# Reading an Antibody Interface on an EF-Hand Domain Protein

## The starting design and how it sits

Our target is an EF-hand domain-containing protein from Rhodobacterales. EF-hand domains are best known as calcium-binding helix-loop-helix folds.

Target sequence: MSYTEADIRIEALKELDASPTGTLTTAELITLLEARLSPTGQDAEILDDRSDTYFSQKVRNLVSHKDQSTSLQTRGLAIYNGDNESWTITDKGRAEVAALT

The binder is an antibody Fv, a heavy and a light variable domain.

Starting design: VH: QVQLQESGPGLVKPSETLSLTCTVSGYSSSSSPSWGWIRQPPGKGLEWIGSIYRHGRTLYNPSLKTRVTISVDTSKNQFSLKLSSVTAADTAVYYCARAEYEKVSSSGRYEFAGIIWGQGTMVTVSS VL: QSALTQPPSASGSPGQSVTISCTGTSSNIGGYNYVSWYQQHPGKAPKLMIYEVSKRPSGVPDRFSGSKSGNTASLTVSGLQAEDEADYYCSSINPGQPEVFGGGTKLTVL

Here is the predicted structure of the unmutated complex.
Amino acid sequence: MSYTEADIRIEALKELDASPTGTLTTAELITLLEARLSPTGQDAEILDDRSDTYFSQKVRNLVSHKDQSTSLQTRGLAIYNGDNESWTITDKGRAEVAALT
Amino acid sequence: QVQLQESGPGLVKPSETLSLTCTVSGYSSSSSPSWGWIRQPPGKGLEWIGSIYRHGRTLYNPSLKTRVTISVDTSKNQFSLKLSSVTAADTAVYYCARAEYEKVSSSGRYEFAGIIWGQGTMVTVSS
Amino acid sequence: QSALTQPPSASGSPGQSVTISCTGTSSNIGGYNYVSWYQQHPGKAPKLMIYEVSKRPSGVPDRFSGSKSGNTASLTVSGLQAEDEADYYCSSINPGQPEVFGGGTKLTVL
């Protein structure tokens, strides 16, 4: 299944909420999301000159696009820490996940 | 001073289902615990069986995954294990464990605050 | 068969230091910082001594220390005392991965 960046924002927030600490590195998010979502098609293809998939790049794009109006950070749902390349969910983010169920 | 106590039959026949319950007593400030079942055959090492996390997410030992179900009843503070189709290889001391987490101020973040283990219960699989 | 390899035994005299190794792979020990160490005396439940590679829970003496280099985590017990004689297990608790215990190390105080 192929996923949009908007899909990945929602699914990443769910992973952060499910995490015992509410914090996951970008690498941990990629691992968890690949296992749960089982991406196929173009998302499963390896990026040119790299060893990782297009799907993994979409998850990294959450960081590259963290200042956009739709981002987890700009919406106050999660905070990115560049020092350890991690996301931490906020109380607002947890409320957003609760509203989806 | 949270305490965990495993309970269930100490003797289970081959091919039947082993069923254990972990009951929590005492008071804990932790609002987001994680739970695990671990077993130890006599004279041998520790083997993780499975864990259940926030919102009911589960993860199982791949070697046991087809036979294991764990669940939490938050209203009763109980954590359960069912292991189907048992053999003599499933004879072990079974431990439940609870990982405690504490909220960091008014953020969505929690910090690890320790692990509480039950005292263990011996389950023997024999005819 | 354990995915994390520990020596089956270790020994030292009172007051000395002993280091117990726990070797995994880049996908568990090497790639993450979620290594724990447990102490287990005969007939007792395991006790957490170290978590997140090097952190000590409250109540654990500072003579217990943990570290990691590459794919190998280490537990060092300094100022060895008689009560340190026990089995020691490492554990890898990475997000989304099965939790794995090492095979255990019996530490003998001579």

Every structure and every binding effect discussed here is computed; none has been measured. Binder residues carry the prefix H: or L:, and residues without a prefix belong to the target. Numbers simply run along each chain as shown.

How does the starting design sit? The heavy chain's second loop brings positive charge to an acidic patch: H:Arg54 forms a salt bridge with Asp17, H:Arg57 forms one with Glu15, and H:His55 hydrogen-bonds to Asp17. The third loop runs along a strand and a helix. There H:Lys103 pairs with Asp91, H:Arg109 lies against Thr88, and H:Tyr110 and H:Gly108 make backbone hydrogen bonds to Thr21 and Arg94. H:Tyr53 and H:Tyr101 rest on Pro20. From the light chain, L:Tyr32, L:Tyr34 and L:Pro95 gather around Glu28.

## The heavy chain's third loop, with its light-chain neighbours

Would H:Ser106→Asp/L:Pro57→Ala leave the binder binding the target any differently from the working design, which for now is the starting design? H:Ser106 only grazes Asp91, and L:Pro57, in the light chain's second loop, has no steady contact.

Result: Yes, more strongly, by prediction. This mutant becomes the working design. Yet neither H:Asp106 nor L:Ala57 settles into a steady contact with the target. The contacts leave the gain unexplained, and the two mutations cannot be separated.

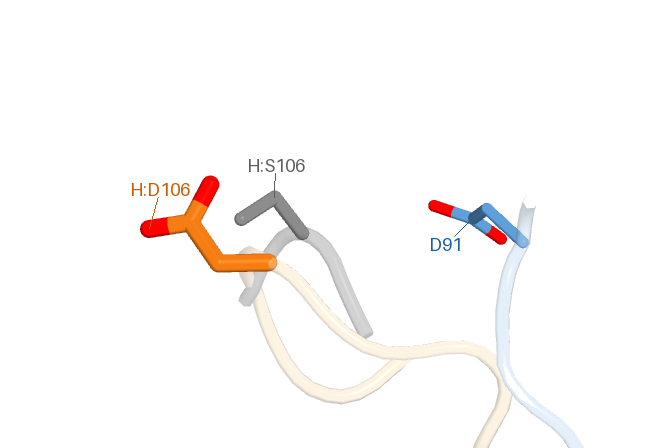
Close-up of H:Ser106→Asp near the target's Asp91, with the old side chain gray, the new one orange and the target blue. These views use one predicted model apiece and draw its polar contacts as dashes; only those that persist from model to model count as bonds in the text.

What does H:Lys103→Ser/H:Arg109→Gly/L:Pro95→Ile do to the binder's affinity for the target? H:Lys103 holds its salt bridge with Asp91, H:Arg109 covers Thr88, and L:Pro95 leans on Glu28.

Result: It is predicted to lower it, by a large margin, so the working design stays. H:Ser103 has no steady contact, and H:Gly109 just brushes Thr21, Thr88 and Ile89. L:Ile95 does find Leu24 and Leu32, while H:Arg57 loses its packing on Ala18. A likely factor is the missing positive charge opposite Asp91, though three mutations share the blame.

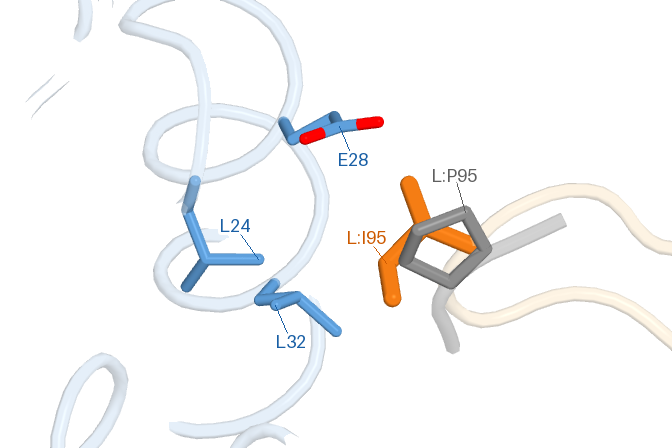
Close-up of L:Pro95→Ile with the target's Leu24, Glu28 and Leu32.

Is binding to the target enhanced by the H:Gly108→Asn/L:Gly96→Asp mutant? H:Gly108 gives a backbone hydrogen bond to Arg94. L:Gly96, in the light chain's third loop, lightly touches Leu32.

Result: No, the prediction is that binding is greatly diminished. The working design is unchanged. The model offers no dependable placement for this mutant, so we cannot read its contacts. Perhaps a side chain is simply too bulky where glycine has none, but that is an inference for either position.

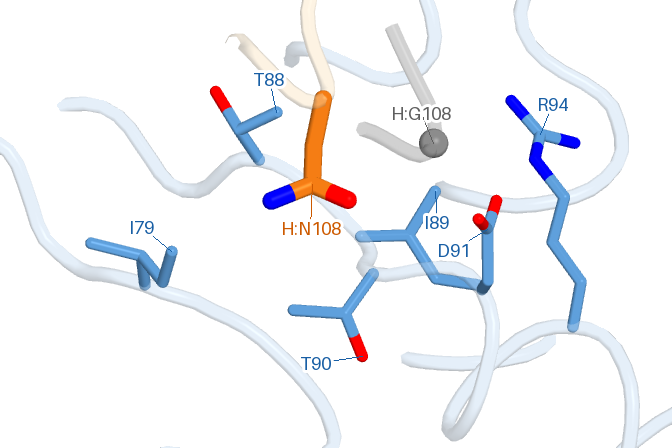
Close-up of H:Gly108→Asn with the target's Ile79, Thr88, Ile89, Thr90, Asp91 and Arg94.

Where does the H:Tyr101→Met/H:Lys103→Glu/H:Gly108→Leu mutant stand relative to the working design in binding the target? H:Tyr101 packs against Pro20 and Thr21, H:Lys103 pairs with Asp91, and H:Gly108 keeps its backbone bond to Arg94.

Result: Far behind it, according to the prediction, and it is not carried forward. Again the modelled pose is too uncertain to interpret. One plausible reason is charge: H:Glu103 would set a negative group near the negative Asp91. The other two mutations may matter as much.

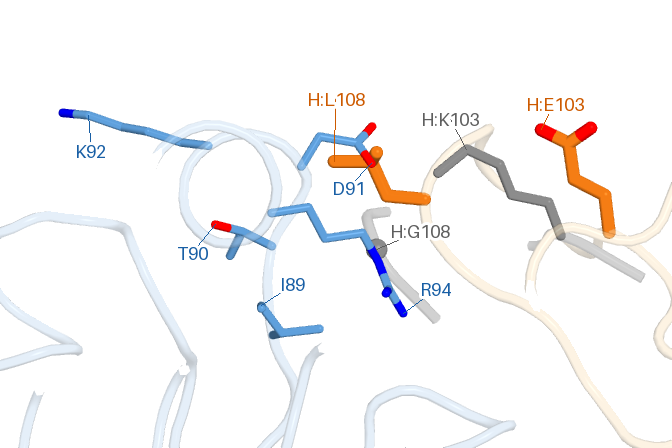
Close-up of H:Gly108→Leu and H:Lys103→Glu, laid onto the earlier design's pose, with the target's Ile89, Thr90, Asp91, Lys92 and Arg94.

Does H:Ser32→Thr/H:Gly108→Ala/H:Arg109→Lys change how the binder is expected to bind? H:Ser32, in the heavy chain's first loop, has no steady contact. H:Gly108 bonds through its backbone to Arg94, and H:Arg109 packs on Thr88.

Result: Yes, binding is predicted to be much weaker, and the working design stands. H:Lys109 still covers Thr88, and H:Thr32 makes a glancing touch on Pro20. H:Ala108 now packs on Thr90, but the bond to Arg94 is gone. H:His55 also loses its packing on Asp17, and H:Tyr110 its packing on Arg94. Even alanine's small side chain may disturb the close fit at 108, though this mutant cannot prove it.

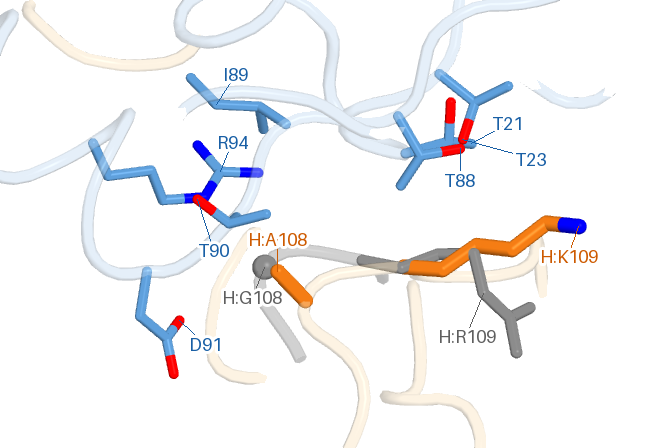
Close-up of H:Gly108→Ala and H:Arg109→Lys with the target's Thr21, Thr23, Thr88, Ile89, Thr90, Asp91 and Arg94.

And what does H:Gly108→Lys/L:Tyr34→Leu do to affinity? H:Gly108 is still the backbone partner of Arg94, while L:Tyr34, in the light chain's first loop, hydrogen-bonds to Glu28 and packs on it.

Result: A steep drop is predicted, and we keep the working design. The mutant has no pose worth trusting. Polarity offers one possible reason: leucine cannot supply a side-chain hydrogen bond to Glu28. Lysine beside the positive Arg94 may hurt as well.

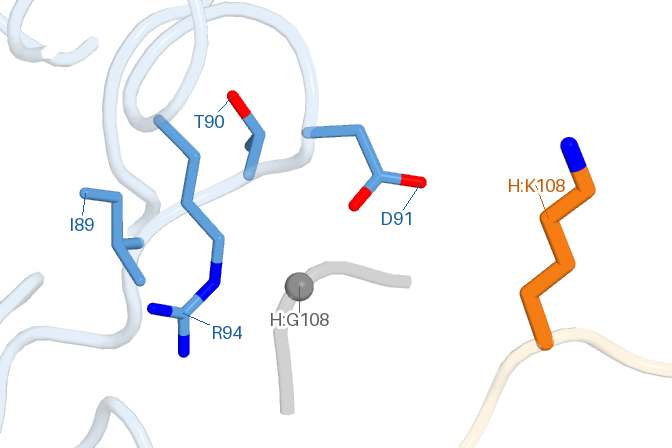
Close-up of H:Gly108→Lys, laid onto the earlier design's pose, with the target's Ile89, Thr90, Asp91 and Arg94.

## The first and second loops, and the light-chain side

Is binding improved by H:Ser32→Ile/H:Gly56→Asp/L:Pro95→Ala? Neither H:Ser32 nor H:Gly56 has a steady contact. L:Pro95 packs on Glu28.

Result: No, it is predicted to be much poorer, and the mutant is set aside. Its placement is not reliable enough to yield contacts. H:Asp56 does add negative charge to a loop that faces Glu15 and Asp17, which may be unfavourable. Nothing here separates it from the other two mutations.

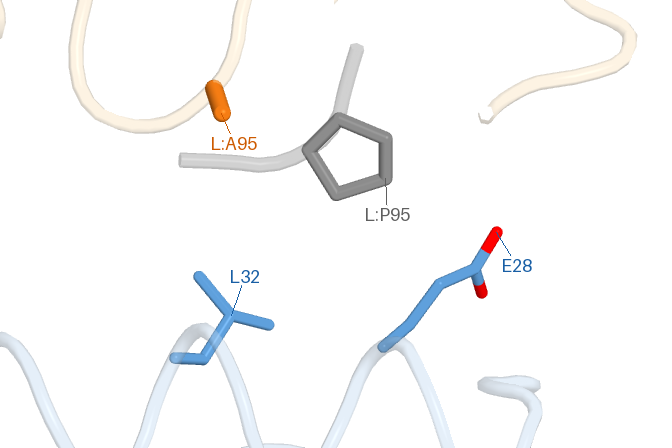
Close-up of L:Pro95→Ala, laid onto the earlier design's pose, with the target's Glu28 and Leu32.

How does H:Ser34→Tyr/H:His55→Tyr/H:Ser107→His compare with the working design? H:Ser34 grazes Pro20, H:His55 hydrogen-bonds to Asp17 and packs on it, and H:Ser107 grazes Asp91.

Result: It is predicted to rank far behind, so the working design holds its place. No confident arrangement emerges from the model. All three replacements are larger than what they replace, and crowding is a reasonable guess, but only a guess.

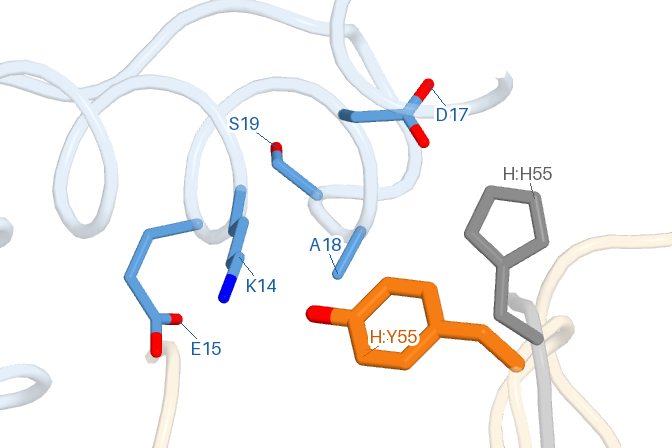
Close-up of H:His55→Tyr, laid onto the earlier design's pose, with the target's Lys14, Glu15, Asp17, Ala18 and Ser19.

Would H:Arg57→Lys/L:Tyr34→Phe leave binding any different? H:Arg57 forms a salt bridge with Glu15 and packs on Ala18, despite sitting near the like-charged Arg36. L:Tyr34 bonds to Glu28 and packs on it.

Result: Yes, far weaker, the prediction says, and nothing is carried forward. H:Lys57 keeps the positive charge but makes only fleeting contact with Glu15 and Leu32. L:Phe34 skims Glu28. Phenylalanine lacks tyrosine's hydroxyl, so the loss of that hydrogen bond probably contributes, alongside the weakened grip at 57.

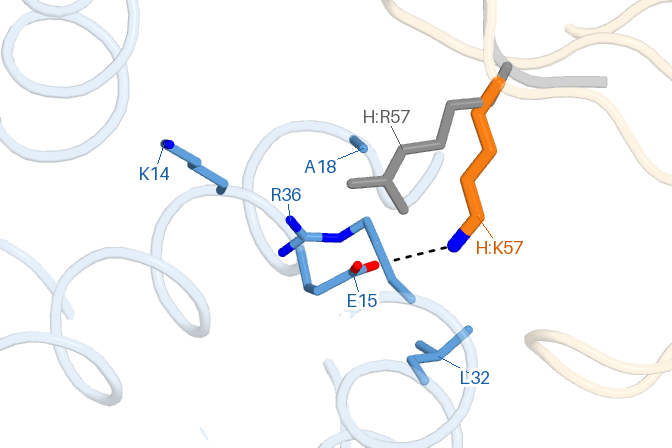
Close-up of H:Arg57→Lys with the target's Lys14, Glu15, Ala18, Leu32 and Arg36.

What does H:Ser32→Asn/L:Tyr32→Arg do to the binder's affinity? H:Ser32 has no steady contact, and L:Tyr32 makes slight contact with Glu28 and Thr31.

Result: It is predicted to raise it, and this mutant becomes the working design. The side chain of H:Asn32 hydrogen-bonds to the backbone of Pro20, and that of L:Arg32 to the backbone of Asn84. H:Tyr53 now packs on Pro20, while L:Tyr34 gives up its hydrogen bond to Glu28. The two new polar contacts plausibly outweigh that loss, but we cannot say which matters more.

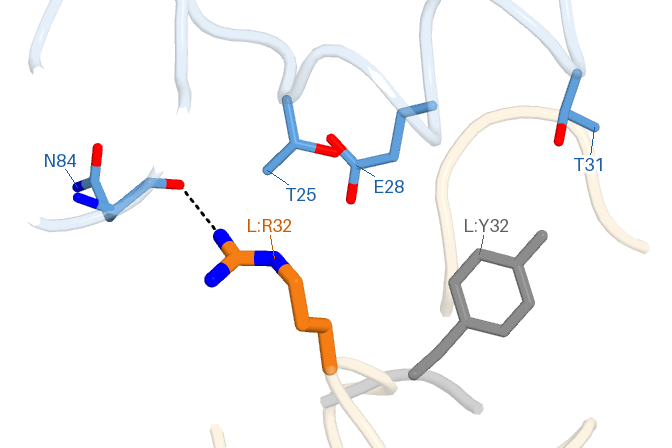
Close-up of L:Tyr32→Arg with the target's Thr25, Glu28, Thr31 and Asn84.

## Where the two third loops meet the target

Is binding enhanced by H:Arg109→Glu/L:Pro95→Glu? H:Arg109 packs on Thr88, and L:Pro95 on Leu24 and Glu28.

Result: No, a severe loss is predicted, and the working design remains. With no credible pose, there are no contacts to compare. At 109 the mutation shortens the side chain and reverses its charge, which may cost the cover over Thr88. The part played by L:Glu95 stays open.

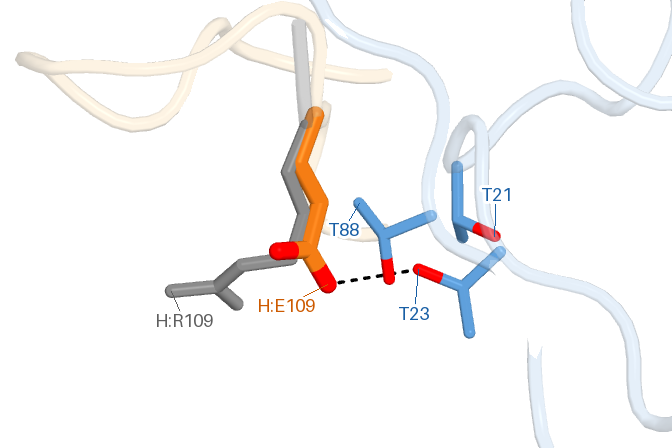
Close-up of H:Arg109→Glu with the target's Thr21, Thr23 and Thr88.

Where does H:Ser107→Pro/H:Arg109→Ser stand beside the working design? H:Ser107 touches Asp91 only lightly, and H:Arg109 packs on Thr88.

Result: Behind it, in the prediction, and it is not adopted. H:Pro107 gains packing on Ile79, Thr88 and Thr90, and L:Arg32 now packs on Glu28. In exchange, H:Ser109 merely skims Thr21, Thr23, Thr88 and Ile89, and H:His55 loses its packing on Ala18. The short serine probably cannot replace arginine's broad cover.

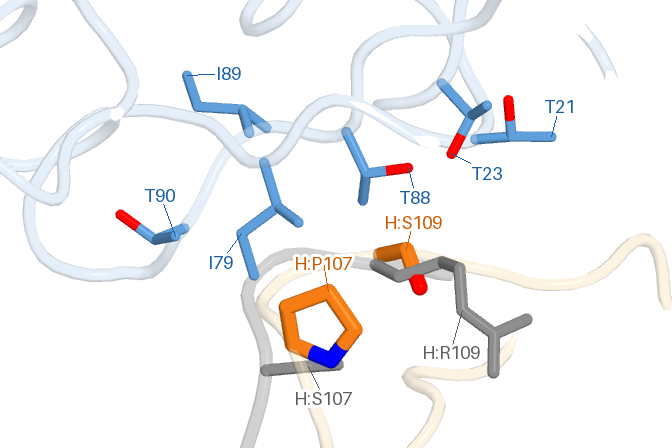
Close-up of H:Arg109→Ser and H:Ser107→Pro with the target's Thr21, Thr23, Ile79, Thr88, Ile89 and Thr90.

Would H:His55→Tyr/H:Ser107→Val/L:Gly96→Pro bind any differently? H:His55 hydrogen-bonds to Asp17 and packs on Asp17 and Ala18. H:Ser107 grazes Asp91, and L:Gly96 grazes Leu32.

Result: Yes, much more weakly, by prediction, so the working design stays put. That is surprising on the contacts alone. H:Tyr55 keeps the hydrogen bond and the packing on Ala18, H:Val107 packs on Thr90, and L:Pro96 reaches Leu24, Glu28 and Leu32. L:Pro95, however, leaves Leu24 and Glu28 for Pro20. The contacts do not account for so large a loss.

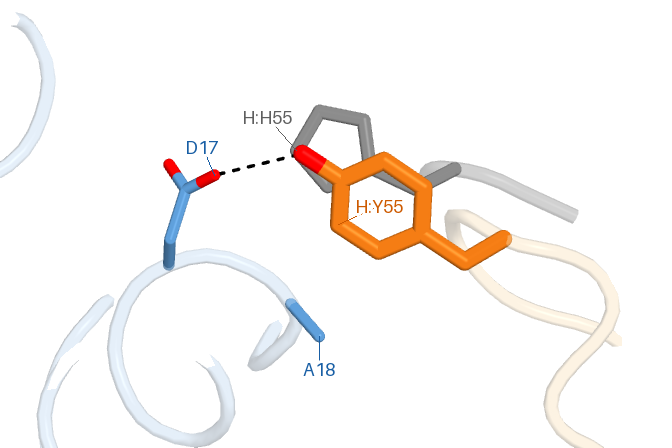
Close-up of H:His55→Tyr with the target's Asp17 and Ala18.

## The light-chain face and the arginine of the second heavy loop

What does L:Arg32→Tyr/L:Pro95→Glu/L:Pro98→Leu do to affinity? L:Arg32 hydrogen-bonds to the backbone of Asn84, L:Pro95 packs on Leu24 and Glu28, and L:Pro98 has no steady contact.

Result: It raises it, the prediction says, and the mutant becomes the working design. L:Tyr32 hydrogen-bonds to Thr25 and packs on Thr25 and Glu28. L:Glu95 packs on Ala27 and Glu28, while L:Leu98 still has no steady contact. L:Tyr34 regains its hydrogen bond to Glu28, L:Gln97 packs on Leu24, and H:Leu59 packs on Leu32. H:Arg54 and H:His55 lose packing on Ala18. The aromatic, hydrogen-bonding L:Tyr32 plausibly helps, but the three mutations arrive together.

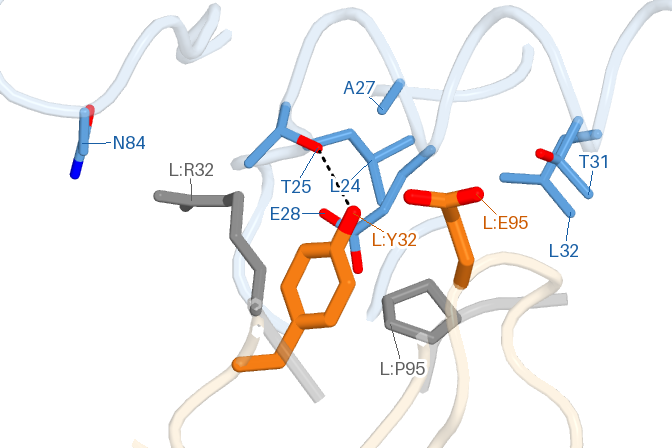
Close-up of L:Arg32→Tyr and L:Pro95→Glu with the target's Leu24, Thr25, Ala27, Glu28, Thr31, Leu32 and Asn84.

Is binding enhanced by H:Arg57→Ile/L:Tyr32→Gln? H:Arg57 has its salt bridge with Glu15 and its packing on Ala18; L:Tyr32 has its contacts with Thr25 and Glu28.

Result: No, it is predicted to fall sharply, and the working design is kept. H:Ile57 still packs on Ala18, and L:Gln32 hydrogen-bonds to Glu28. But H:Leu59 lets go of Leu32, and L:Tyr34 loses its hydrogen bond to Glu28. Isoleucine has no charge to offer Glu15, a likely part of the cost.

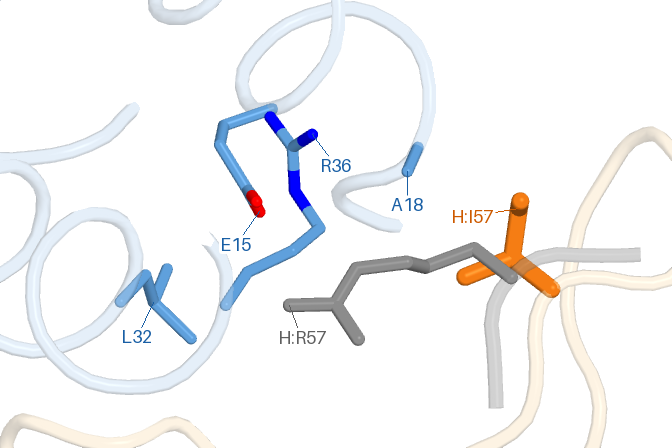
Close-up of H:Arg57→Ile with the target's Glu15, Ala18, Leu32 and Arg36.

How does H:Arg57→Lys/H:Ser107→Lys/H:Tyr110→His rank against the working design? H:Arg57 still serves Glu15 and Ala18, H:Ser107 grazes Asp91, and H:Tyr110 shares a backbone hydrogen bond with Thr21 while packing on Arg94.

Result: Far behind, by prediction, and the working design stands. The model gives no firm pose. Losing tyrosine's larger aromatic surface against Arg94 may contribute, but the mutations at 57 and 107 are equally open to suspicion.

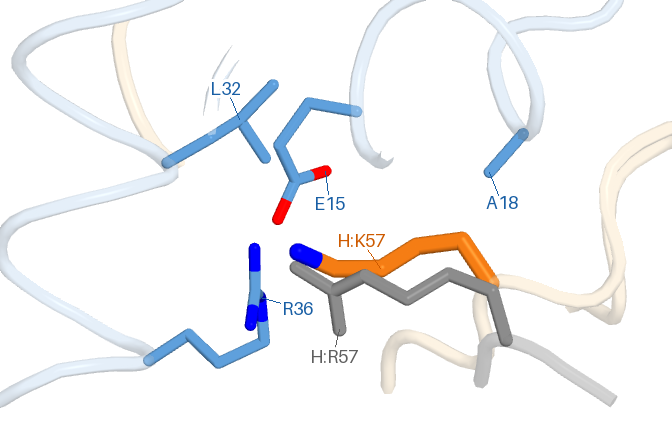
Close-up of H:Arg57→Lys, laid onto the earlier design's pose, with the target's Glu15, Ala18, Leu32 and Arg36.

## The whole interface, and what this target wants

The overall best is the mutant that brought in L:Tyr32, L:Glu95 and L:Leu98, on top of H:Asn32, H:Asp106 and L:Ala57. It is predicted to bind far better than the starting design, with a confident modelled interface.

Final design: VH: QVQLQESGPGLVKPSETLSLTCTVSGYSSSSNPSWGWIRQPPGKGLEWIGSIYRHGRTLYNPSLKTRVTISVDTSKNQFSLKLSSVTAADTAVYYCARAEYEKVSDSGRYEFAGIIWGQGTMVTVSS VL: QSALTQPPSASGSPGQSVTISCTGTSSNIGGYNYVSWYQQHPGKAPKLMIYEVSKRASGVPDRFSGSKSGNTASLTVSGLQAEDEADYYCSSINEGQLEVFGGGTKLTVL

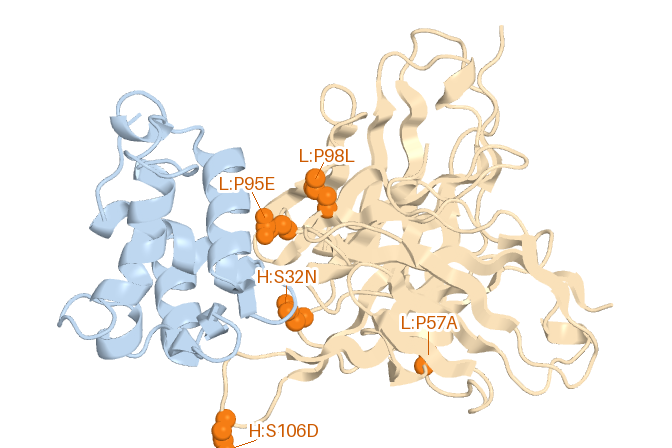
The whole final complex, with the target pale blue, the binder pale orange, and the side chains that differ from the start shown as orange spheres.

What do the predictions favor? First, positive charge facing the target's acids. H:Arg57 serves Glu15 and Ala18, and neither lysine nor isoleucine appears in a successful mutant there. H:Lys103 answers Asp91; avoid serine or glutamate. H:Arg54 pairs with Asp17 and was never varied.

Second, a close fit along the third heavy loop. Keep glycine at H:108, where every side chain tried accompanies a large predicted loss. Keep arginine at H:109, since glycine, lysine, glutamate and serine all appear in weaker mutants. Keep H:Tyr101 and H:Tyr110 for their contacts with Pro20, Thr21 and Arg94, though each was tested only once, in company.

Third, polar and aromatic groups around Pro20, Thr25 and Glu28. Asparagine suits H:32 better than threonine or isoleucine seems to. Tyrosine looks right at L:34, where leucine and phenylalanine fare badly, and at L:32, although arginine also served there for a while. Glutamate at L:95 appears in both a failing and a winning mutant, so its value depends on its company or remains unsettled. Histidine at H:55 looks safer than tyrosine, and glycine at L:96 safer than aspartate or proline.

Every mutant here carries at least two mutations, so these are preferences for positions, not proofs about single residues.